# A helical minibinder against a putative phosphatase

The target was a putative phosphatase/phosphohexomutase from Enterobacteriaceae, possibly just one domain of it. The site combined loops, the helix following one of them, and neighbouring strands. The binder, 67 residues long, met it with two helices.

Target sequence: MRCKGFLFDLDGTLVDSLPAVERAWSNWARRHGLAPEEVLAFIHGKQAITSLRHFMAGKSEADIAAEFTRLEHIEATETEGITALPGAIALLSHLNKAGIPWAIVTSGSMPVARARHKIAGLPAPEVFVTAERVKRGKPEPDAYLLGAQLLGACAAGVCGGGRCSRWRAFWPGGGLSCHCG

Starting binder: GDDDDDEEEEAMELLKEVAKEAIKEIKEDMKKGASPKEIKKRLRQAFRFLRKFLDFLLDFVDDDDDD

Here is the predicted structure of the unmutated complex.
């Protein structure tokens, strides 16, 4: 009688996108006269636009938006080296067979996240929360809360008795629970 | 008996299955000639993935509070 499910981060959790991410951002850093290691240290776990605004402080929003569009296109098309992490497809396939709902919750934009999901060969998620869908990205809980909400973690009928299904964020920073009260 | 809590057994079987598939994938990488550095990286990825999955399962199993 419980609704159970998973909220998965994409990059670094279900897929190894690190070679592609580091290649794209290292090339970007060099083109902008920045140290790649400093840029790479900042960007992980953040939305690309947040990182661009950080390193392009003082540039116009039009310039920042142009760089975002360019970088987004590069990341959505240059997917060499991206693979599913060991065991990820097996886990998701089992959840599908067991009827256990799951979502992907990512800091990536829709074009980038779709491309990575596709090239890694992952099963389709019921819910796909991308950067565009929330105002505040990770490490804030907003994206994971939206994922849980969209999956219907407290589905009608299962929360009516005062008990609620629990959702746990499956990402590097730990778990997040949904409670009904 | 705690048959109303079969989730513990299911969680452990799922962990075993995912672990077996992860190791199988890394063995295939070795057969395809992946370098020792690549294999070490994949093993660390598998360990981190399985550890986070275990942490989730343990919280899920331990967190059947009906207070």
């Amino acid at each position: 009688m419980r609704c159970k499910g998973f909220l998965f981060d994409l990059d670094g959790t279900l897929v190894d996108s690190l070679p592609a991410v580091e290649r794209a951002w290292s090339n970007w850093a060099r083109r902008h006269g920045l140290a790649p290691e400093e840029v790479l240290a900042f960007i992980h776990g953040k939305q690309a636009i947040t990182s661009l605004r950080h390193f392009m402080a003082g540039k116009s929003e039009a310039d920042i938006a142009a760089e975002f569009t360019r970088l987004e296109h590069i990341e959505a098309t240059e997917t060499e080296g991206i693979t599913a992490l060991p065991g990820a497809i097996a886990l998701l396939s089992h959840l599908n067979k067991a009827g256990i709902p799951w979502a992907i919750v990512t800091s990536g934009s829709m074009p980038v996240a779709r491309a990575r999901h596709k090239i890694a060969g992952l099963p389709a998620p019921e819910v796909f929360v991308t950067a565009e869908r929330v105002k505040r990205g990770k490490p804030e809980p907003d994206a994971y809360l939206l994922g849980a909400q969209l999956l219907g973690a407290c589905a009608a009928g299962v929360c009516g008795g005062g008990r609620c299904s629990r959702w746990r964020a499956f990402w590097p920073g730990g778990g997040l629970s949904c409670h009904c009260g | 008996g705690d048959d109303d809590d079969d989730e513990e057994e299911e969680a452990m079987e799922l962990l075993k299955e995912v672990a077996k598939e992860a190791i199988k994938e890394i063995k295939e990488d070795m057969k395809k000639g992946a370098s020792p550095k690549e294999i070490k990286k994949r093993l660390r990825q598998a360990f981190r993935f399985l550890r986070k999955f275990l942490d989730f399962l343990l919280d899920f199993v331990d967190d059947d509070d009906d207070d």

Every structure and binding effect here, however plausible, was computed and never measured. Each trial made substitutions in the template, meaning the best design so far. Substituted residues are always the binder's.

## Around the target's Pro86 and Phe170

Trial 1 changed Phe49 to Tyr and Asp63 to Trp, both in helix 2. Phe49 had rested on the target's Gly87, Ala88, Leu91 and Phe170, while Asp63 formed salt bridges with its Arg166 and Arg168. Predicted affinity was lower. Tyr49 exchanged Leu91 and Phe170 for Leu85, Trp63 found no lasting partner, and the binder's Ile26 left the target's Pro86. A hydroxyl may suit that nonpolar patch poorly, though either substitution could have been responsible.

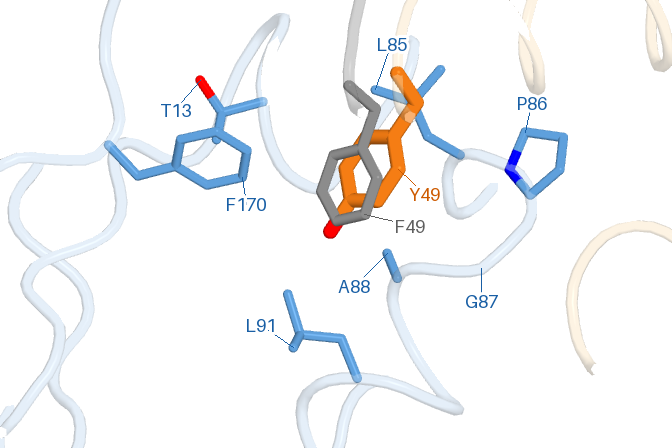
Phe49 to Tyr, with the old side chain gray, the new one orange, and target residues including Gly87, Leu91 and Phe170 blue. These views use one predicted model apiece and draw its polar contacts as dashes; the description keeps to bonds found in a majority of the models.

Trial 2 combined Val18 to Ala, Lys41 to Ile and Arg42 to Lys. Val18, in helix 1, had touched the target's Gly87 and Leu91. In helix 2, Lys41 paired with the target's Asp16, and Arg42 hydrogen-bonded to its Thr83 and Ala84 backbone. The combination was predicted to be very harmful, and no reliable pose emerged. Isoleucine cannot form a salt bridge, alanine fills less space, and lysine offers fewer hydrogen bonds, so several losses may have added up.

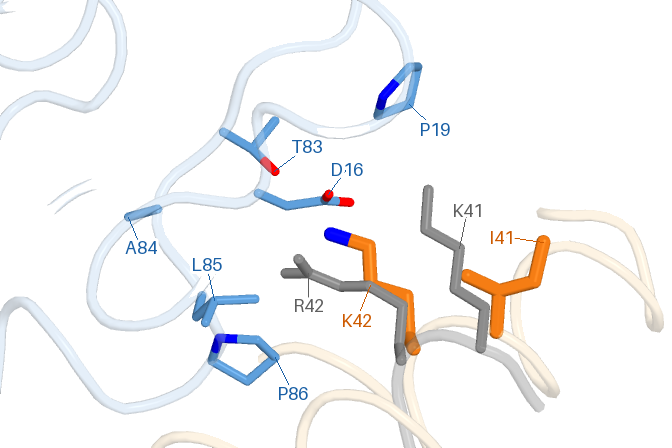
Arg42 to Lys and Lys41 to Ile, near the target's Asp16, Thr83 and Ala84.

Trial 3 stayed in helix 2 with Ala46 to Leu, Lys52 to Arg and Phe53 to Tyr. On the target, Ala46 had met Pro86, Lys52 lay along Phe170, Trp171 and Pro172, and Phe53 touched Phe6, Leu91 and Phe170. Predicted affinity fell. Leu46 only grazed Pro86, Arg52 lost Pro172, and Tyr53 lost Leu91. The binder's Phe49 also left Gly87 and Ala88, suggesting that the larger side chains had shifted the helix.

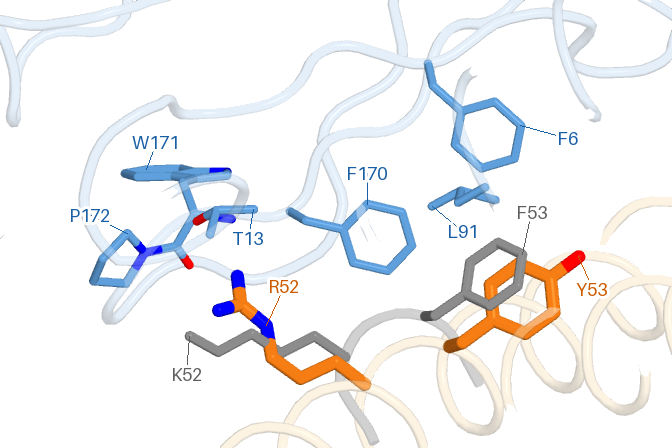
Lys52 to Arg and Phe53 to Tyr, beside the target's Phe6, Leu91, Phe170 and Trp171.

## The Pro86–Gly87 loop and the adjoining helix

In trial 4, Glu25 to Arg accompanied Ala46 to Val. Both original residues had touched the target's Pro86, and Glu25, from helix 1, also hydrogen-bonded to the Gly87 backbone. Predicted affinity was far lower, with no dependable placement. Arginine cannot replace a carboxylate as a hydrogen-bond acceptor, and branched valine may have crowded the proline.

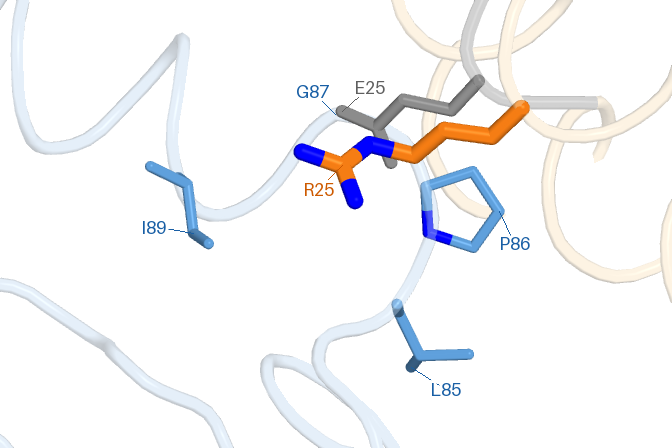
Glu25 to Arg, by the target's Pro86 and Gly87.

Trial 5 took Glu25 to His and Phe49 to Lys, altering two residues that had contacted the target's Gly87 from different helices. The pair was predicted to be severely harmful, and the binder's position became uncertain. Lysine would bring a charge to a nonpolar surface, while histidine might miss the backbone hydrogen bond.

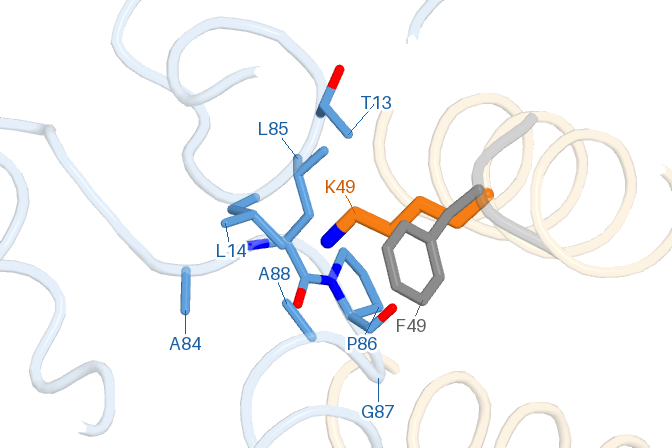
Phe49 to Lys, overlaid on the template's pose near the target's Leu85, Gly87 and Ala88.

Trial 6 changed Leu14 to Asn and Phe49 to Gly. Leu14, in helix 1, had leaned on the target's His94 and shared its Leu91 with Phe49. Predicted affinity dropped steeply, leaving no trustworthy pose. The likely cost was lost hydrophobic cover over Leu91, and glycine also tends to destabilize helices.

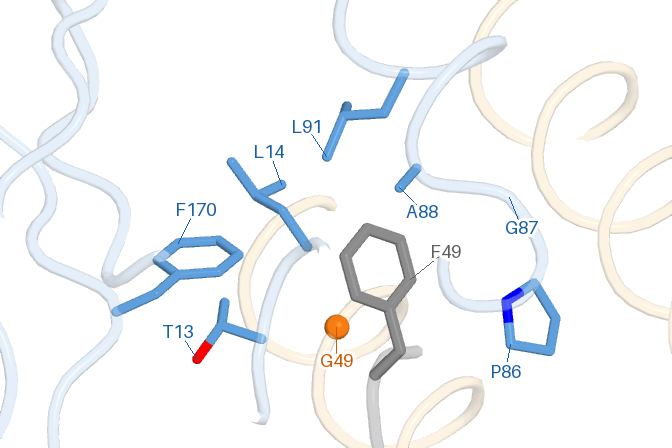
Phe49 to Gly, facing the target's Gly87, Ala88, Leu91 and Phe170.

Trial 7 brought together Glu7 to Tyr, Glu25 to Ile and Phe49 to Asn. Glu7, early in helix 1, had formed a salt bridge with the target's Lys4, while the other two met Gly87. These substitutions were predicted to be strongly harmful, and the complex could not be modelled reliably. Removing two carboxylates and making an aromatic position polar offered several possible causes.

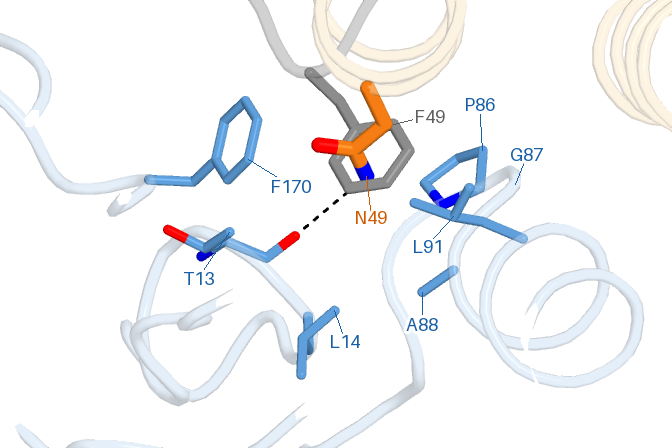
Phe49 to Asn, near the target's Gly87, Leu91 and Phe170.

## Between the strands and the loops

Trial 8 changed Glu10 to Gln in helix 1 and Asp64 to Ile in helix 2. Glu10 had no regular partner, and Asp64 only brushed the target's Arg2 and Arg166. This was predicted to be harmless, though no gain, so the template stayed. Gln10 remained unengaged and Ile64 grazed Arg166, suggesting that neither charge had contributed much.

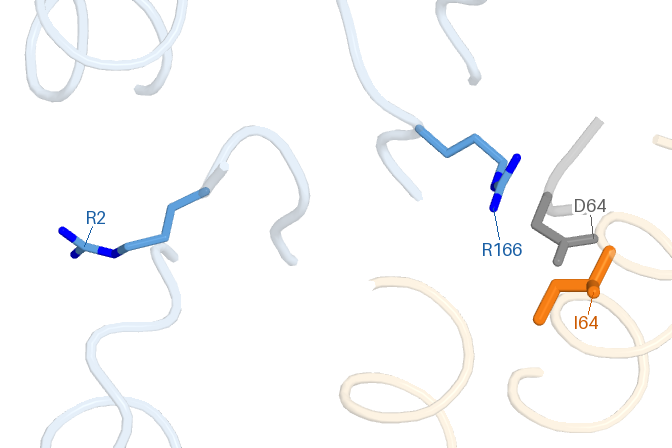
Asp64 to Ile, near the target's Arg2 and Arg166.

Trial 9 paired Ile26 to Phe with Lys52 to Arg. Ile26, in helix 1, had rested on the target's Pro86, and Lys52 on the stretch from Phe170 to Pro172. Predicted affinity was much lower, and no clear pose remained. Because Arg52 had allowed a pose in trial 3, crowding by Phe26 was a reasonable but unproven explanation.

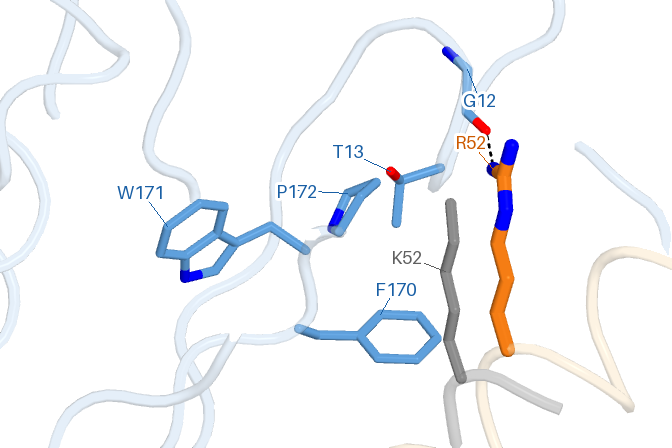
Lys52 to Arg, alongside the target's Phe170, Trp171 and Pro172.

Trial 10 made Phe49 to Ser and Lys52 to Phe, a helical turn apart, where both had touched the target's Phe170. The result was a large fall in predicted affinity, without a convincing pose. An aromatic ring one turn along apparently could not replace the one over Gly87 and Leu91.

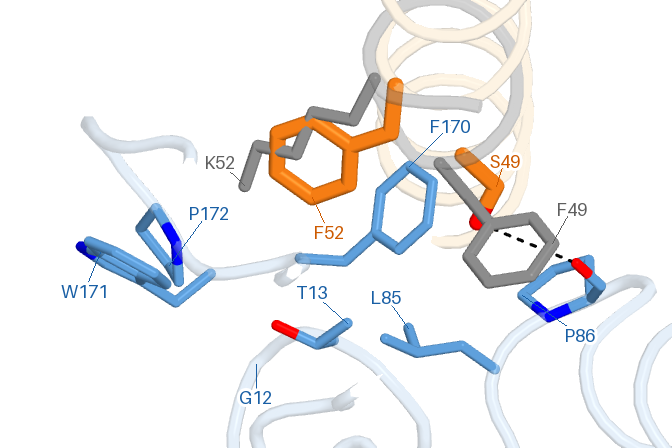
Phe49 to Ser and Lys52 to Phe, near the target's Pro86, Phe170 and Trp171.

Trial 11 tried Glu10 to Ala and Asp64 to Ser, revisiting the unpartnered glutamate and the aspartate near the target's Arg2 and Arg166. Predicted affinity was essentially unchanged, and the template was kept. Neither new residue held a contact. The binder's Asp63 lost its salt bridge to Arg166 and Phe49 left Phe170, hinting that those interactions were dispensable.

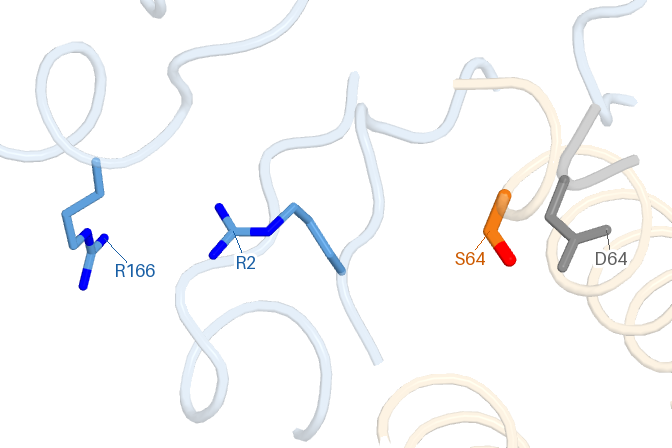
Asp64 to Ser, with the target's Arg2 and Arg166.

Trial 12 combined Ala22 to Met, Glu25 to Val and Lys41 to Arg. The first two, in helix 1, had sat against the target's Pro86, while Lys41 paired with its Asp16. The set was predicted to be very harmful, with no settled pose. Arginine preserved the charge, so crowding by methionine or loss of the Gly87 hydrogen bond seemed likelier causes.

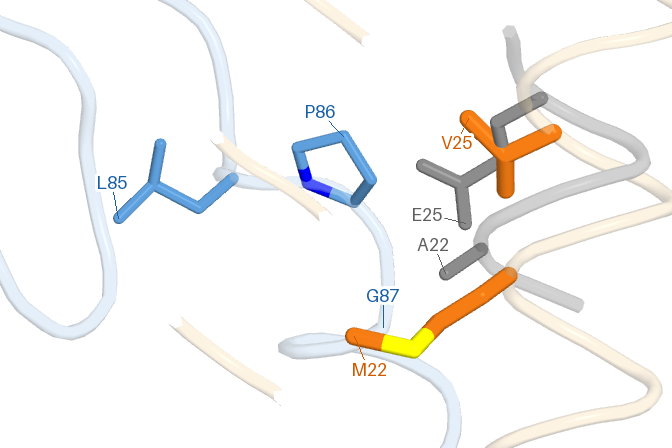
Glu25 to Val and Ala22 to Met, at the target's Leu85, Pro86 and Gly87.

## Around the target's Arg168 and Phe6

Trial 13 changed Glu38 to Tyr and Asp63 to Ala, at opposite ends of helix 2. Glu38 had made no lasting contact, whereas Asp63 paired with the target's Arg166 and Arg168. Predicted affinity was higher, and this design became the template. Tyr38 merely grazed the target's Thr83 and Ala63 its Arg168, while the binder's Phe49 gained Leu85. These contacts hardly explained the gain, though alanine's preference for helices may have helped.

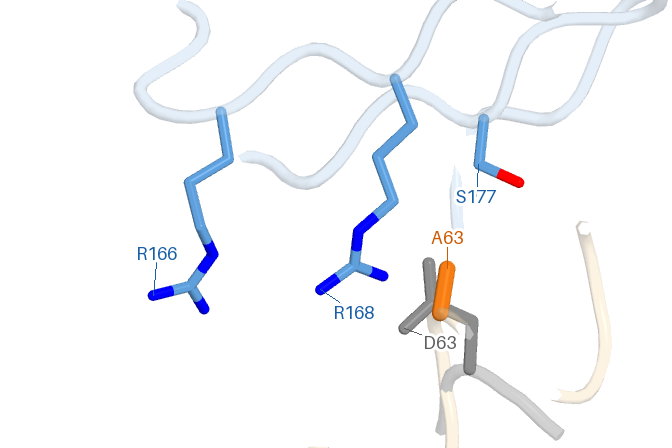
Asp63 to Ala, near the target's Arg166 and Arg168.

Trial 14 added Asp5 to Glu, Leu14 to Ile and Phe56 to Asp. Asp5, near the start of helix 1, had no steady partner. Leu14 touched the target's Leu91 and His94, and Phe56, in helix 2, its Phe6 and Phe170. Together they were predicted to be helpful, and all three entered the template. Glu5 stayed free, Ile14 kept only His94, and Asp56 only Phe6. Elsewhere, the binder's Glu10 formed a salt bridge with the target's Arg2, Glu17 reached His94, and Phe60 made a backbone hydrogen bond with Lys4. The binder may have settled differently against the strands, but no single substitution could be credited.

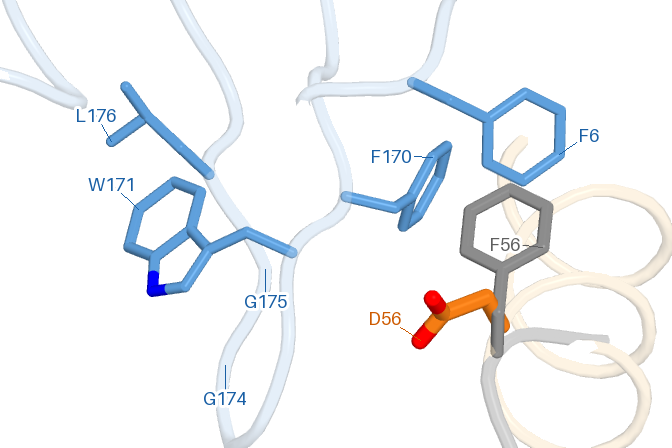
Phe56 to Asp, beside the target's Phe6, Phe170 and Trp171.

Trial 15 made Glu17 to Pro, Glu25 to Asp and Ala63 to Tyr. Glu17, in helix 1, had touched the target's His94, and Glu25 its Pro86 and Gly87. Ala63 by then lay against the target's Arg168 and Phe170, with a backbone hydrogen bond to Arg168. Predicted affinity was lower, so the template stood. Pro17 and Asp25 barely reached the target, Tyr63 gained Lys4 but lost the hydrogen bond, and the salt bridges of the binder's Glu7 and Glu10 disappeared. Proline may have distorted helix 1, and aspartate was probably too short to reach Gly87.

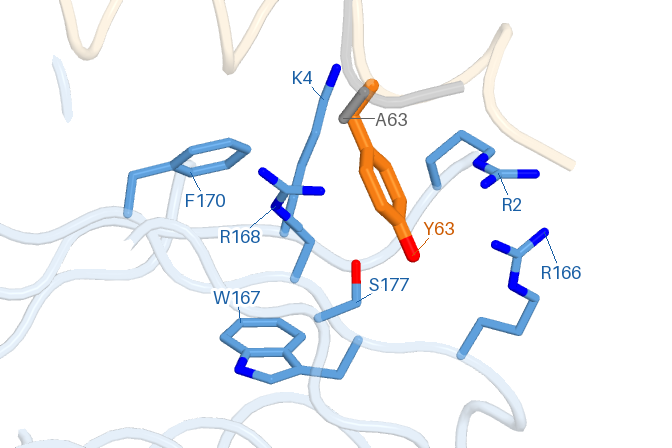
Ala63 to Tyr, among the target's Lys4, Arg168 and Phe170.

## The interface as a whole

The best design came from trial 14, carrying Asp5 to Glu, Leu14 to Ile, Glu38 to Tyr, Phe56 to Asp and Asp63 to Ala. Its predicted affinity was far higher than the starting binder's, and its interface was modelled with confidence.

Final binder: GDDDEDEEEEAMEILKEVAKEAIKEIKEDMKKGASPKYIKKRLRQAFRFLRKFLDDLLDFVDADDDD

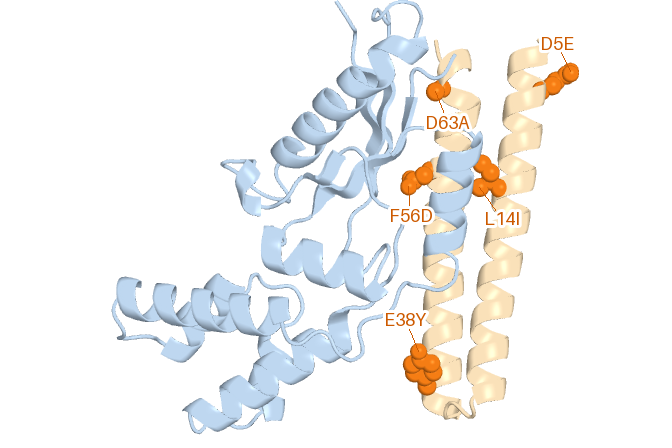
The final complex, with the target pale blue, the binder pale orange, and side chains that differ from the start as orange spheres.

Because substitutions always came in groups, lessons about single positions remained inferences. The predictions favored a close fit around the target's Pro86, using the binder's small Ala22 and Ala46 and aliphatic Ile26, with Glu25 reaching the Gly87 backbone. They favored nonpolar Val18, Phe49 and Phe53 over the target's Leu91, Lys41 opposite its Asp16, and Arg42 at its Ala84 backbone.

Along the strands, the favored design paired the binder's Glu7 and Glu10 with the target's Lys4 and Arg2, laid Phe60 across its Phe6, Ile100 and Phe170, and kept position 63 small. Position 64 tolerated varied side chains. The predictions argued against extra bulk around Pro86 and proline within helix 1, and most consistently against replacing Glu25 or Phe49.